Mutating a nanobody against a Tumebacillus NYN domain-containing protein

The target was an NYN domain-containing protein from Tumebacillus, possibly a single domain of it. The site combined a largely hydrophobic surface of helix and strand with an adjoining loop.

Target sequence: MPRRVIHFQKGRSHEELWNALRDQFQQEYRLVSIDRKGIDSKPQEDAETVVHILEELQWPDAVLIAHGEDCRFARDLAMLAPQRVSALFLVDAPDDVTVQSTRHPFLHVTTADSGRQDPFVLENSALLPEVFHAFCTLRLRG

Starting nanobody (VHH, 113 residues): DVQLQASGGGSVQAGGSLRLSCVASQNVLDFDAVGWYRQVPGSQRERVALILFTVPEYAGSVEGRFTISRDNAKNSIYLQMNNLKPEDSAVYYCRADRYGSYWGQGTQVTVSS

Co-folded model of the target and the binder:
Amino acid sequence: MPRRVIHFQKGRSHEELWNALRDQFQQEYRLVSIDRKGIDSKPQEDAETVVHILEELQWPDAVLIAHGEDCRFARDLAMLAPQRVSALFLVDAPDDVTVQSTRHPFLHVTTADSGRQDPFVLENSALLPEVFHAFCTLRLRG
Amino acid sequence: DVQLQASGGGSVQAGGSLRLSCVASQNVLDFDAVGWYRQVPGSQRERVALILFTVPEYAGSVEGRFTISRDNAKNSIYLQMNNLKPEDSAVYYCRADRYGSYWGQGTQVTVSS
């Protein structure tokens, strides 16, 4: 069964990157991108909206992919609806976005696009789908 | 806690090779990332190579010349450095990450003309 994945995007940002996940691993993942332009900024209402989307898809849960400030949405969803989130893959999250307390499997990836001088930085963001696949394979059950 | 011990540095002429080793106190597959960094006095440490899960990435200045690898049976991380240049002279540090960063002690590499 394909792994269920939700990518939070603003407009069409990072859409081409994560479409590569479908192309490179097409039998492994079922990816849905949610455009946050249409989602209310209140965390409780945002979580209810995503839960309704999961219900329409008939998905019990999903792995969440988020970039930048959208990582805050992913964390908030994991706190408000923890049974709907199987793992968090967070790219360039703000320093104040912490997810350890949610008890979900997670990975924080810092890329060169963040502008941070973190010595552990992924320089080639085109590798993110391959890193995501490795994370799912090595850290997640099925 | 996590301990990393780096070794294998030394002096070599330009064009030569060295292999750095870093022994971890636990299984290297337990880390999300492992890597090698280097530092010249007066500068910040710079990334040389890393493995994020199974995905390797190299600094542009060493790509094609250096190879990072790991050996789970020996709890070790390696950096094979070929075609060394004087610019590669630095103190080399290994690093491992899981919910935090752990650093090895440095090993000096000196490449002479």

All structures and binding outcomes here were predicted by computer, and none was measured. Residues were numbered sequentially along each chain, without an antibody numbering scheme.

Trial 1 made A33M in CDR1, where Ala33 had rested against target Phe120. Taken alone, this variant was predicted to bind more tightly than the starting design. Met33 packed against target Val121 instead, as did binder Leu50 and Leu52, while binder Phe53 gained target Val131. The longer side chain probably helped close a hydrophobic cluster, outweighing the contacts lost by binder Arg47 and Asp97. A33M was carried forward.

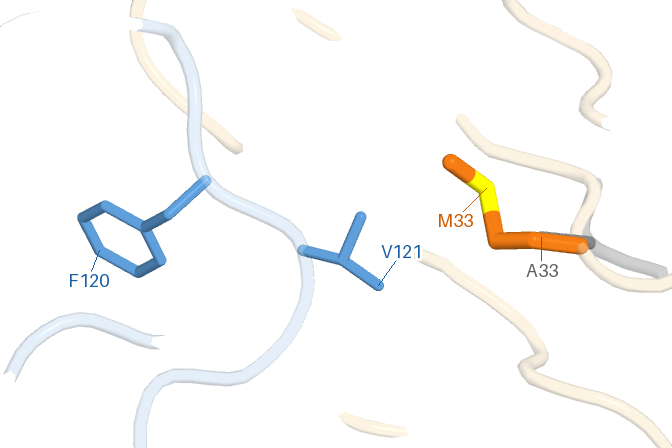
A33M beside target Phe120 and Val121, with the old side chain gray, the new one orange and target residues blue. Dashes in these pictures mark polar contacts in a single prediction; the discussion ignores those that don't recur across predictions.

Trial 2 paired D32K in CDR1 with Y99L in CDR3. Asp32 had touched target Leu107 and formed a salt bridge with Arg139, and Tyr99 had lain against target Phe106. The variant's modelled grip was far looser than before. The nanobody sat differently, with Lys32 meeting target Ile39 and Asp46 and Leu99 finding no lasting partner. A positive charge facing Arg139 plausibly disfavored the original pose, though the two mutations were not separated.

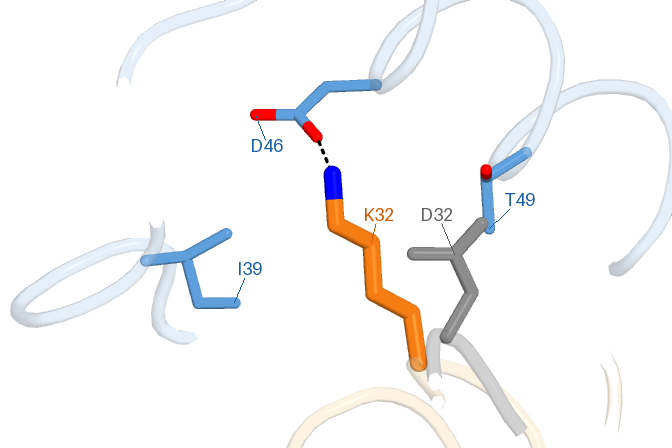
D32K with the binders superimposed, showing target Ile39, Asp46 and Thr49.

Trial 3 introduced V55K in CDR2, where Val55 had nestled among target Leu127, Glu130 and Val131. Compared with the best design so far, it was predicted to reduce affinity sharply. No reliable bound arrangement emerged. Despite the nearby glutamate, a long, charged lysine probably fitted poorly between the two hydrophobic residues.

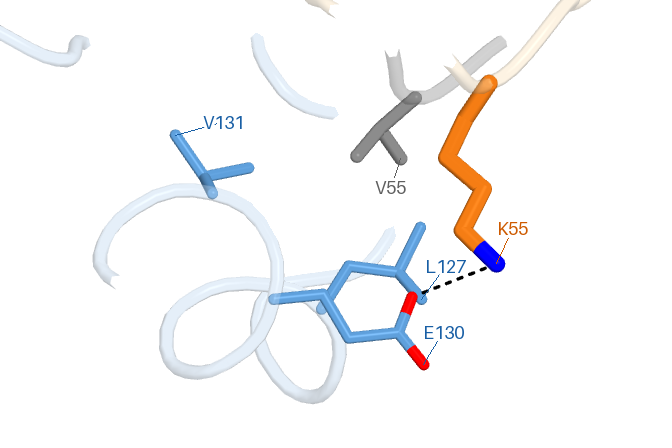
V55K beside target Leu127, Glu130 and Val131.

Trial 4 tested E57Q in CDR2. Glu57 had contacted target Leu122, Glu123 and Leu127 and hydrogen-bonded to the backbone of Glu123 and Asn124. With this mutation, the complex was expected to be much less stable. Gln57 bonded to the backbone of target Val121 and Glu123, and binder Tyr37 lost its hold on target Pro119 and Phe120. Glutamine replaces one acceptor oxygen with a donor group, which may have shifted how the nanobody met the loop.

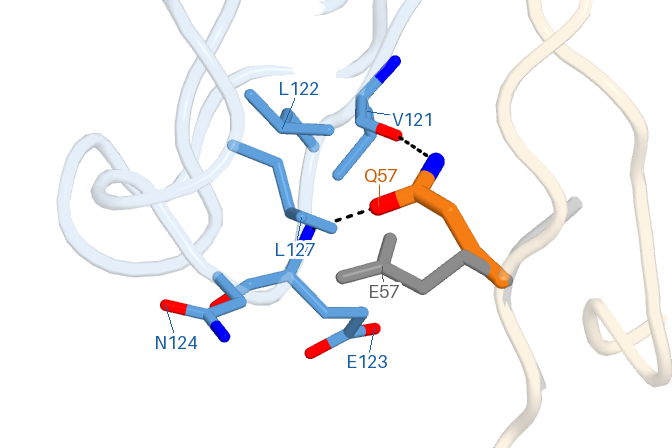
E57Q beside target Val121, Leu122, Glu123, Asn124 and Leu127.

Trial 5 combined R95S and Y99K in CDR3. Arg95 had only grazed target Pro119, Phe120 and Val121, while Tyr99 had leaned on target Phe106. This variant was predicted to bind less tightly than the best design so far. Ser95 just brushed Phe120, Lys99 made no persistent contact, and binder Phe31 lost its backbone hydrogen bond to target Arg139. Lost aromatic packing may have contributed, but either mutation could have been responsible.

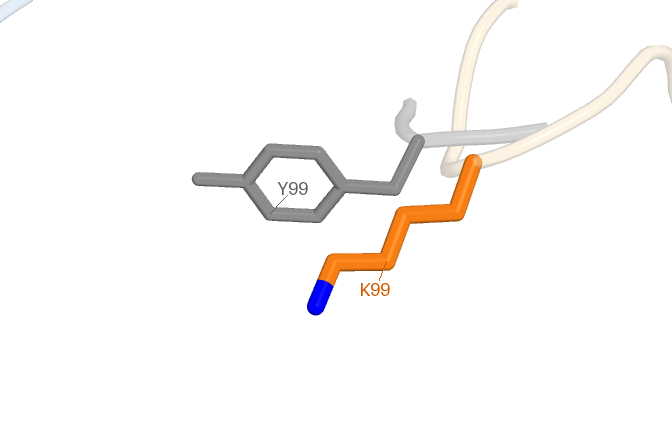
Y99K with the binders superimposed and no target residue near enough to draw.

Trial 6 made E57L, replacing the glutamate that bonded to the backbone of target Glu123 and Asn124. The computed grip was much looser than before, and the nanobody could not be placed with confidence. Leucine's side chain cannot form hydrogen bonds. Since polar glutamine had also fared badly, the loop seemed to need the carboxylate itself.

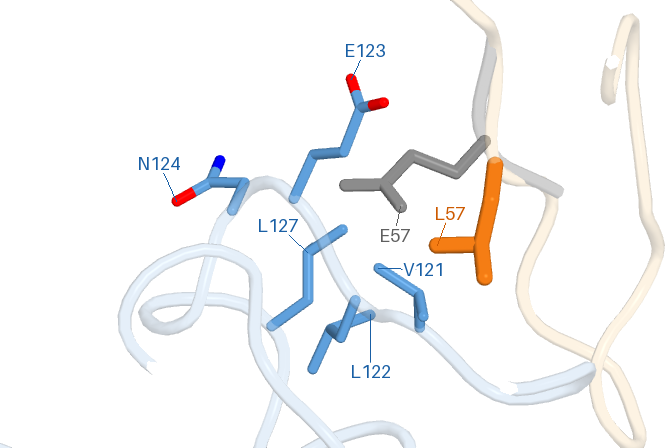
E57L beside target Val121, Leu122, Glu123, Asn124 and Leu127.

Trial 7 introduced Y99N at the tyrosine that lay against target Phe106. Relative to the best design so far, it was predicted to reduce affinity. Asn99 scarcely reached Phe106, and binder Met33 lost contact with target Val121. This single mutation suggested that a small polar side chain could not replace the ring's packing surface.

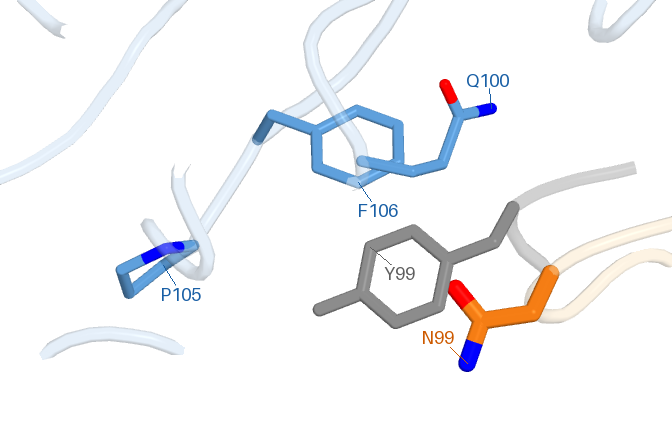
Y99N beside target Gln100, Pro105 and Phe106.

Trial 8 joined L52F and E57R in CDR2. Leu52 had touched target Val121 and Val131, and Glu57 had held the target loop's backbone. With both mutations, the complex was expected to be far less stable. No dependable pose was found. Reversing the charge at position 57 was a plausible cause, given the earlier substitutions there, although crowding by Phe52 could not be excluded.

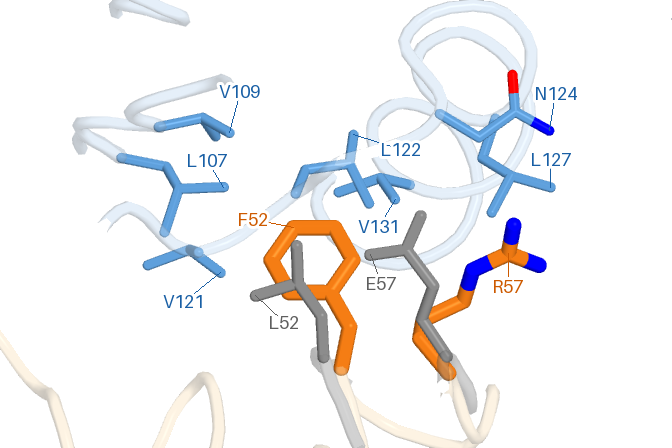
E57R and L52F overlaid on the earlier pose, with target residues including Val121, Asn124, Leu127 and Val131.

Trial 9 combined F31N in CDR1 with L50F in CDR2. Phe31 had bonded through its backbone to target Arg139, and Leu50 had touched target Val121. The variant was predicted to bind far less tightly than the best design so far. Its placement was too uncertain for contacts to explain why. A ring at position 50 might have crowded Val121, or Asn31 might have reshaped CDR1.

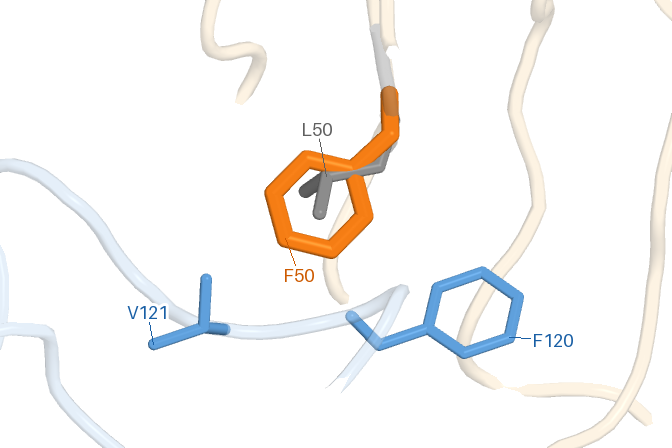
L50F beside target Phe120 and Val121.

Trial 10 added P56I in CDR2 and Y99H in CDR3 to the best design so far, which still carried only A33M. Pro56 had made no consistent target contact, and Tyr99 had packed against target Phe106. The modelled grip was tighter than before. His99 kept the Phe106 contact, Ile56 found no steady partner, and binder Leu52 lost target Val121. Histidine apparently supplied an adequate ring, but the contacts did not explain the gain, and neither mutation could be credited alone. Both were carried forward.

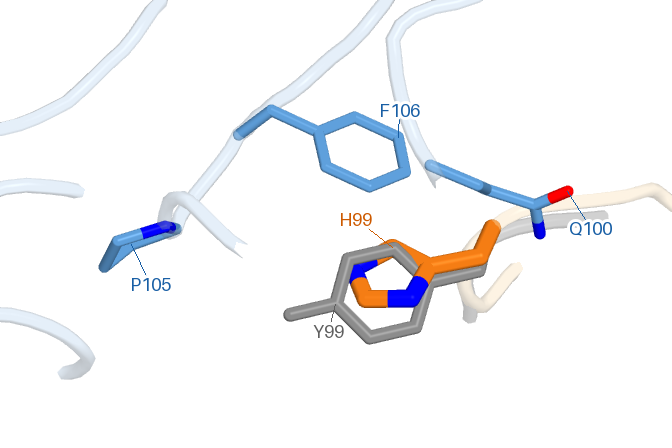
Y99H beside target Gln100, Pro105 and Phe106.

Trial 11 paired V55S with R98S. Val55 had sat against target Leu127, Glu130 and Val131, while Arg98 in CDR3 had been close to the similarly charged target Arg139. Against the best design so far, the pair was predicted to reduce affinity greatly. No trustworthy pose resulted. Any relief of repulsion was perhaps outweighed by lost hydrophobic packing at position 55, in keeping with V55K, though R98S was never tested alone.

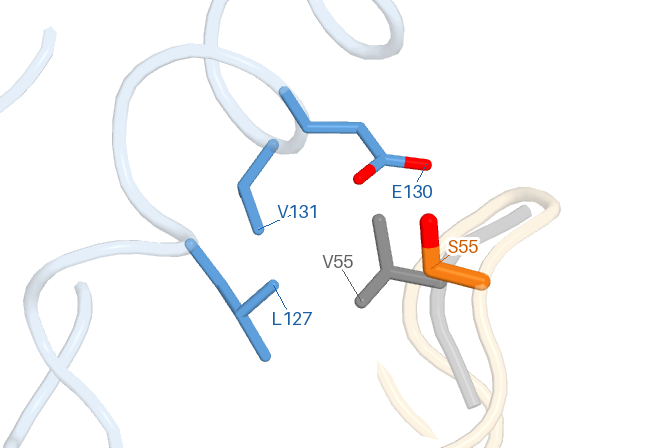
V55S overlaid on the earlier pose, with target Leu127, Glu130 and Val131.

Trial 12 made F53S in CDR2, where Phe53 had been surrounded by target Leu107, Ala134, Phe135, Leu138 and Arg139. With serine there, the complex was expected to be much less stable. The binding geometry became uncertain. A small hydroxyl side chain probably left this mostly hydrophobic pocket unfilled.

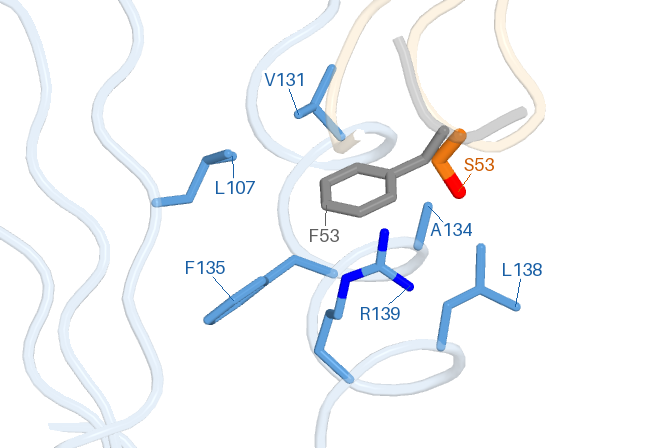
F53S overlaid on the earlier pose, with target Leu107, Val131, Ala134, Phe135, Leu138 and Arg139.

Trial 13 tested L50I at the leucine touching target Val121. Taken alone, the mutation was predicted to give tighter binding than the best design so far. Ile50 retained that contact, and binder framework residue Arg47 now also packed against Val121. Moving the branch point without adding bulk may have let the target loop settle more snugly. L50I was carried forward.

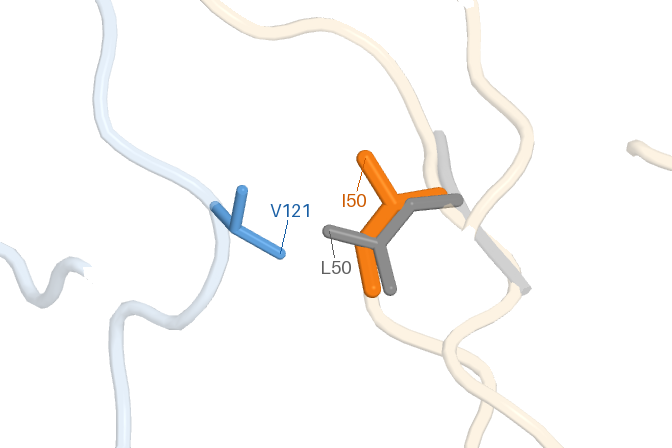
L50I beside target Val121.

Trial 14 introduced D32M at the aspartate that touched target Leu107 and paired with Arg139. The computed grip was far looser than before, with no convincing bound position. Methionine could offer packing but no salt bridge. Together with the variant containing D32K, this suggested that the negative charge mattered.

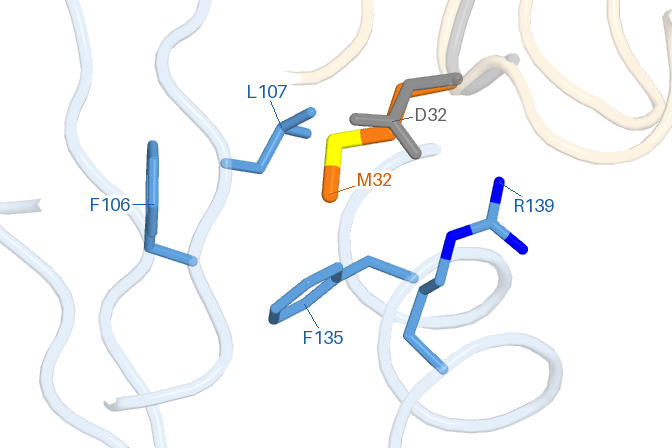
D32M overlaid on the earlier pose, with target Phe106, Leu107, Phe135 and Arg139.

Trial 15 made F53I, replacing the ring that sat among target Leu107, Ala134, Phe135, Leu138 and Arg139. Compared with the best design so far, it was predicted to roughly preserve affinity. Ile53 kept those partners except Phe135, binder Leu52 gained target Val109 and Val121, and binder Arg98 no longer lay close to Arg139. Set beside F53S, this implied that hydrophobic bulk mattered more than aromaticity. The mutation was not kept.

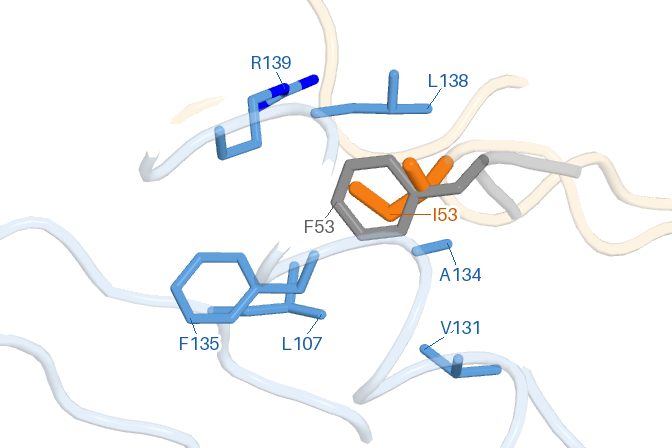
F53I beside target Leu107, Val131, Ala134, Phe135, Leu138 and Arg139.

The best design overall came from trial 13 and carried A33M, L50I, P56I and Y99H. It had a confidently modelled interface and was predicted to bind far better than the starting nanobody.

Final sequence: DVQLQASGGGSVQAGGSLRLSCVASQNVLDFDMVGWYRQVPGSQRERVAIILFTVIEYAGSVEGRFTISRDNAKNSIYLQMNNLKPEDSAVYYCRADRHGSYWGQGTQVTVSS

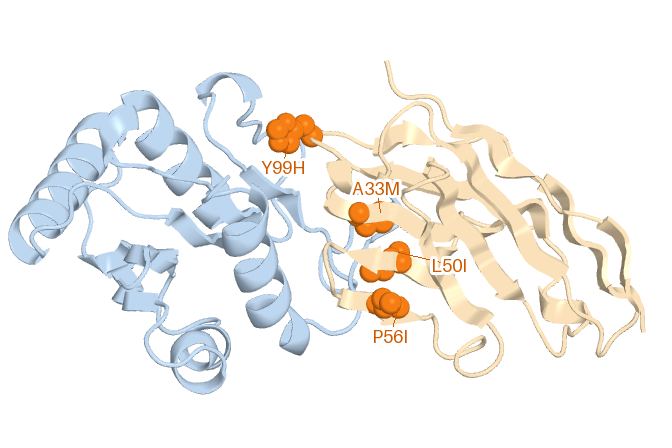
The whole final complex, with the target pale blue, the binder pale orange and side chains that differ from the start as orange spheres.

Overall, the predictions favored a hydrophobic center supplied mostly by CDR2. That meant phenylalanine or isoleucine at binder position 53 for the pocket between target Leu107 and Leu138, and compact Val55 against target Leu127 and Val131. Binder Met33 and Ile50 suited target Val121, and a ring at position 99, tyrosine or histidine, suited target Phe106.

Around that center, they favored two acidic binder residues: Asp32 facing target Arg139, and Glu57 on the backbone of target Glu123 and Asn124. Binder Tyr37, Arg47 and Arg95 also bonded to the target loop's backbone in the final model, although none was mutated alone. The predictions argued against neutralizing or reversing either acid, putting polar residues at 53 or 55, and removing the ring at 99. Phenylalanine at 50 or 52 also appeared in poor variants, but only alongside other mutations, so the case for avoiding it was less certain.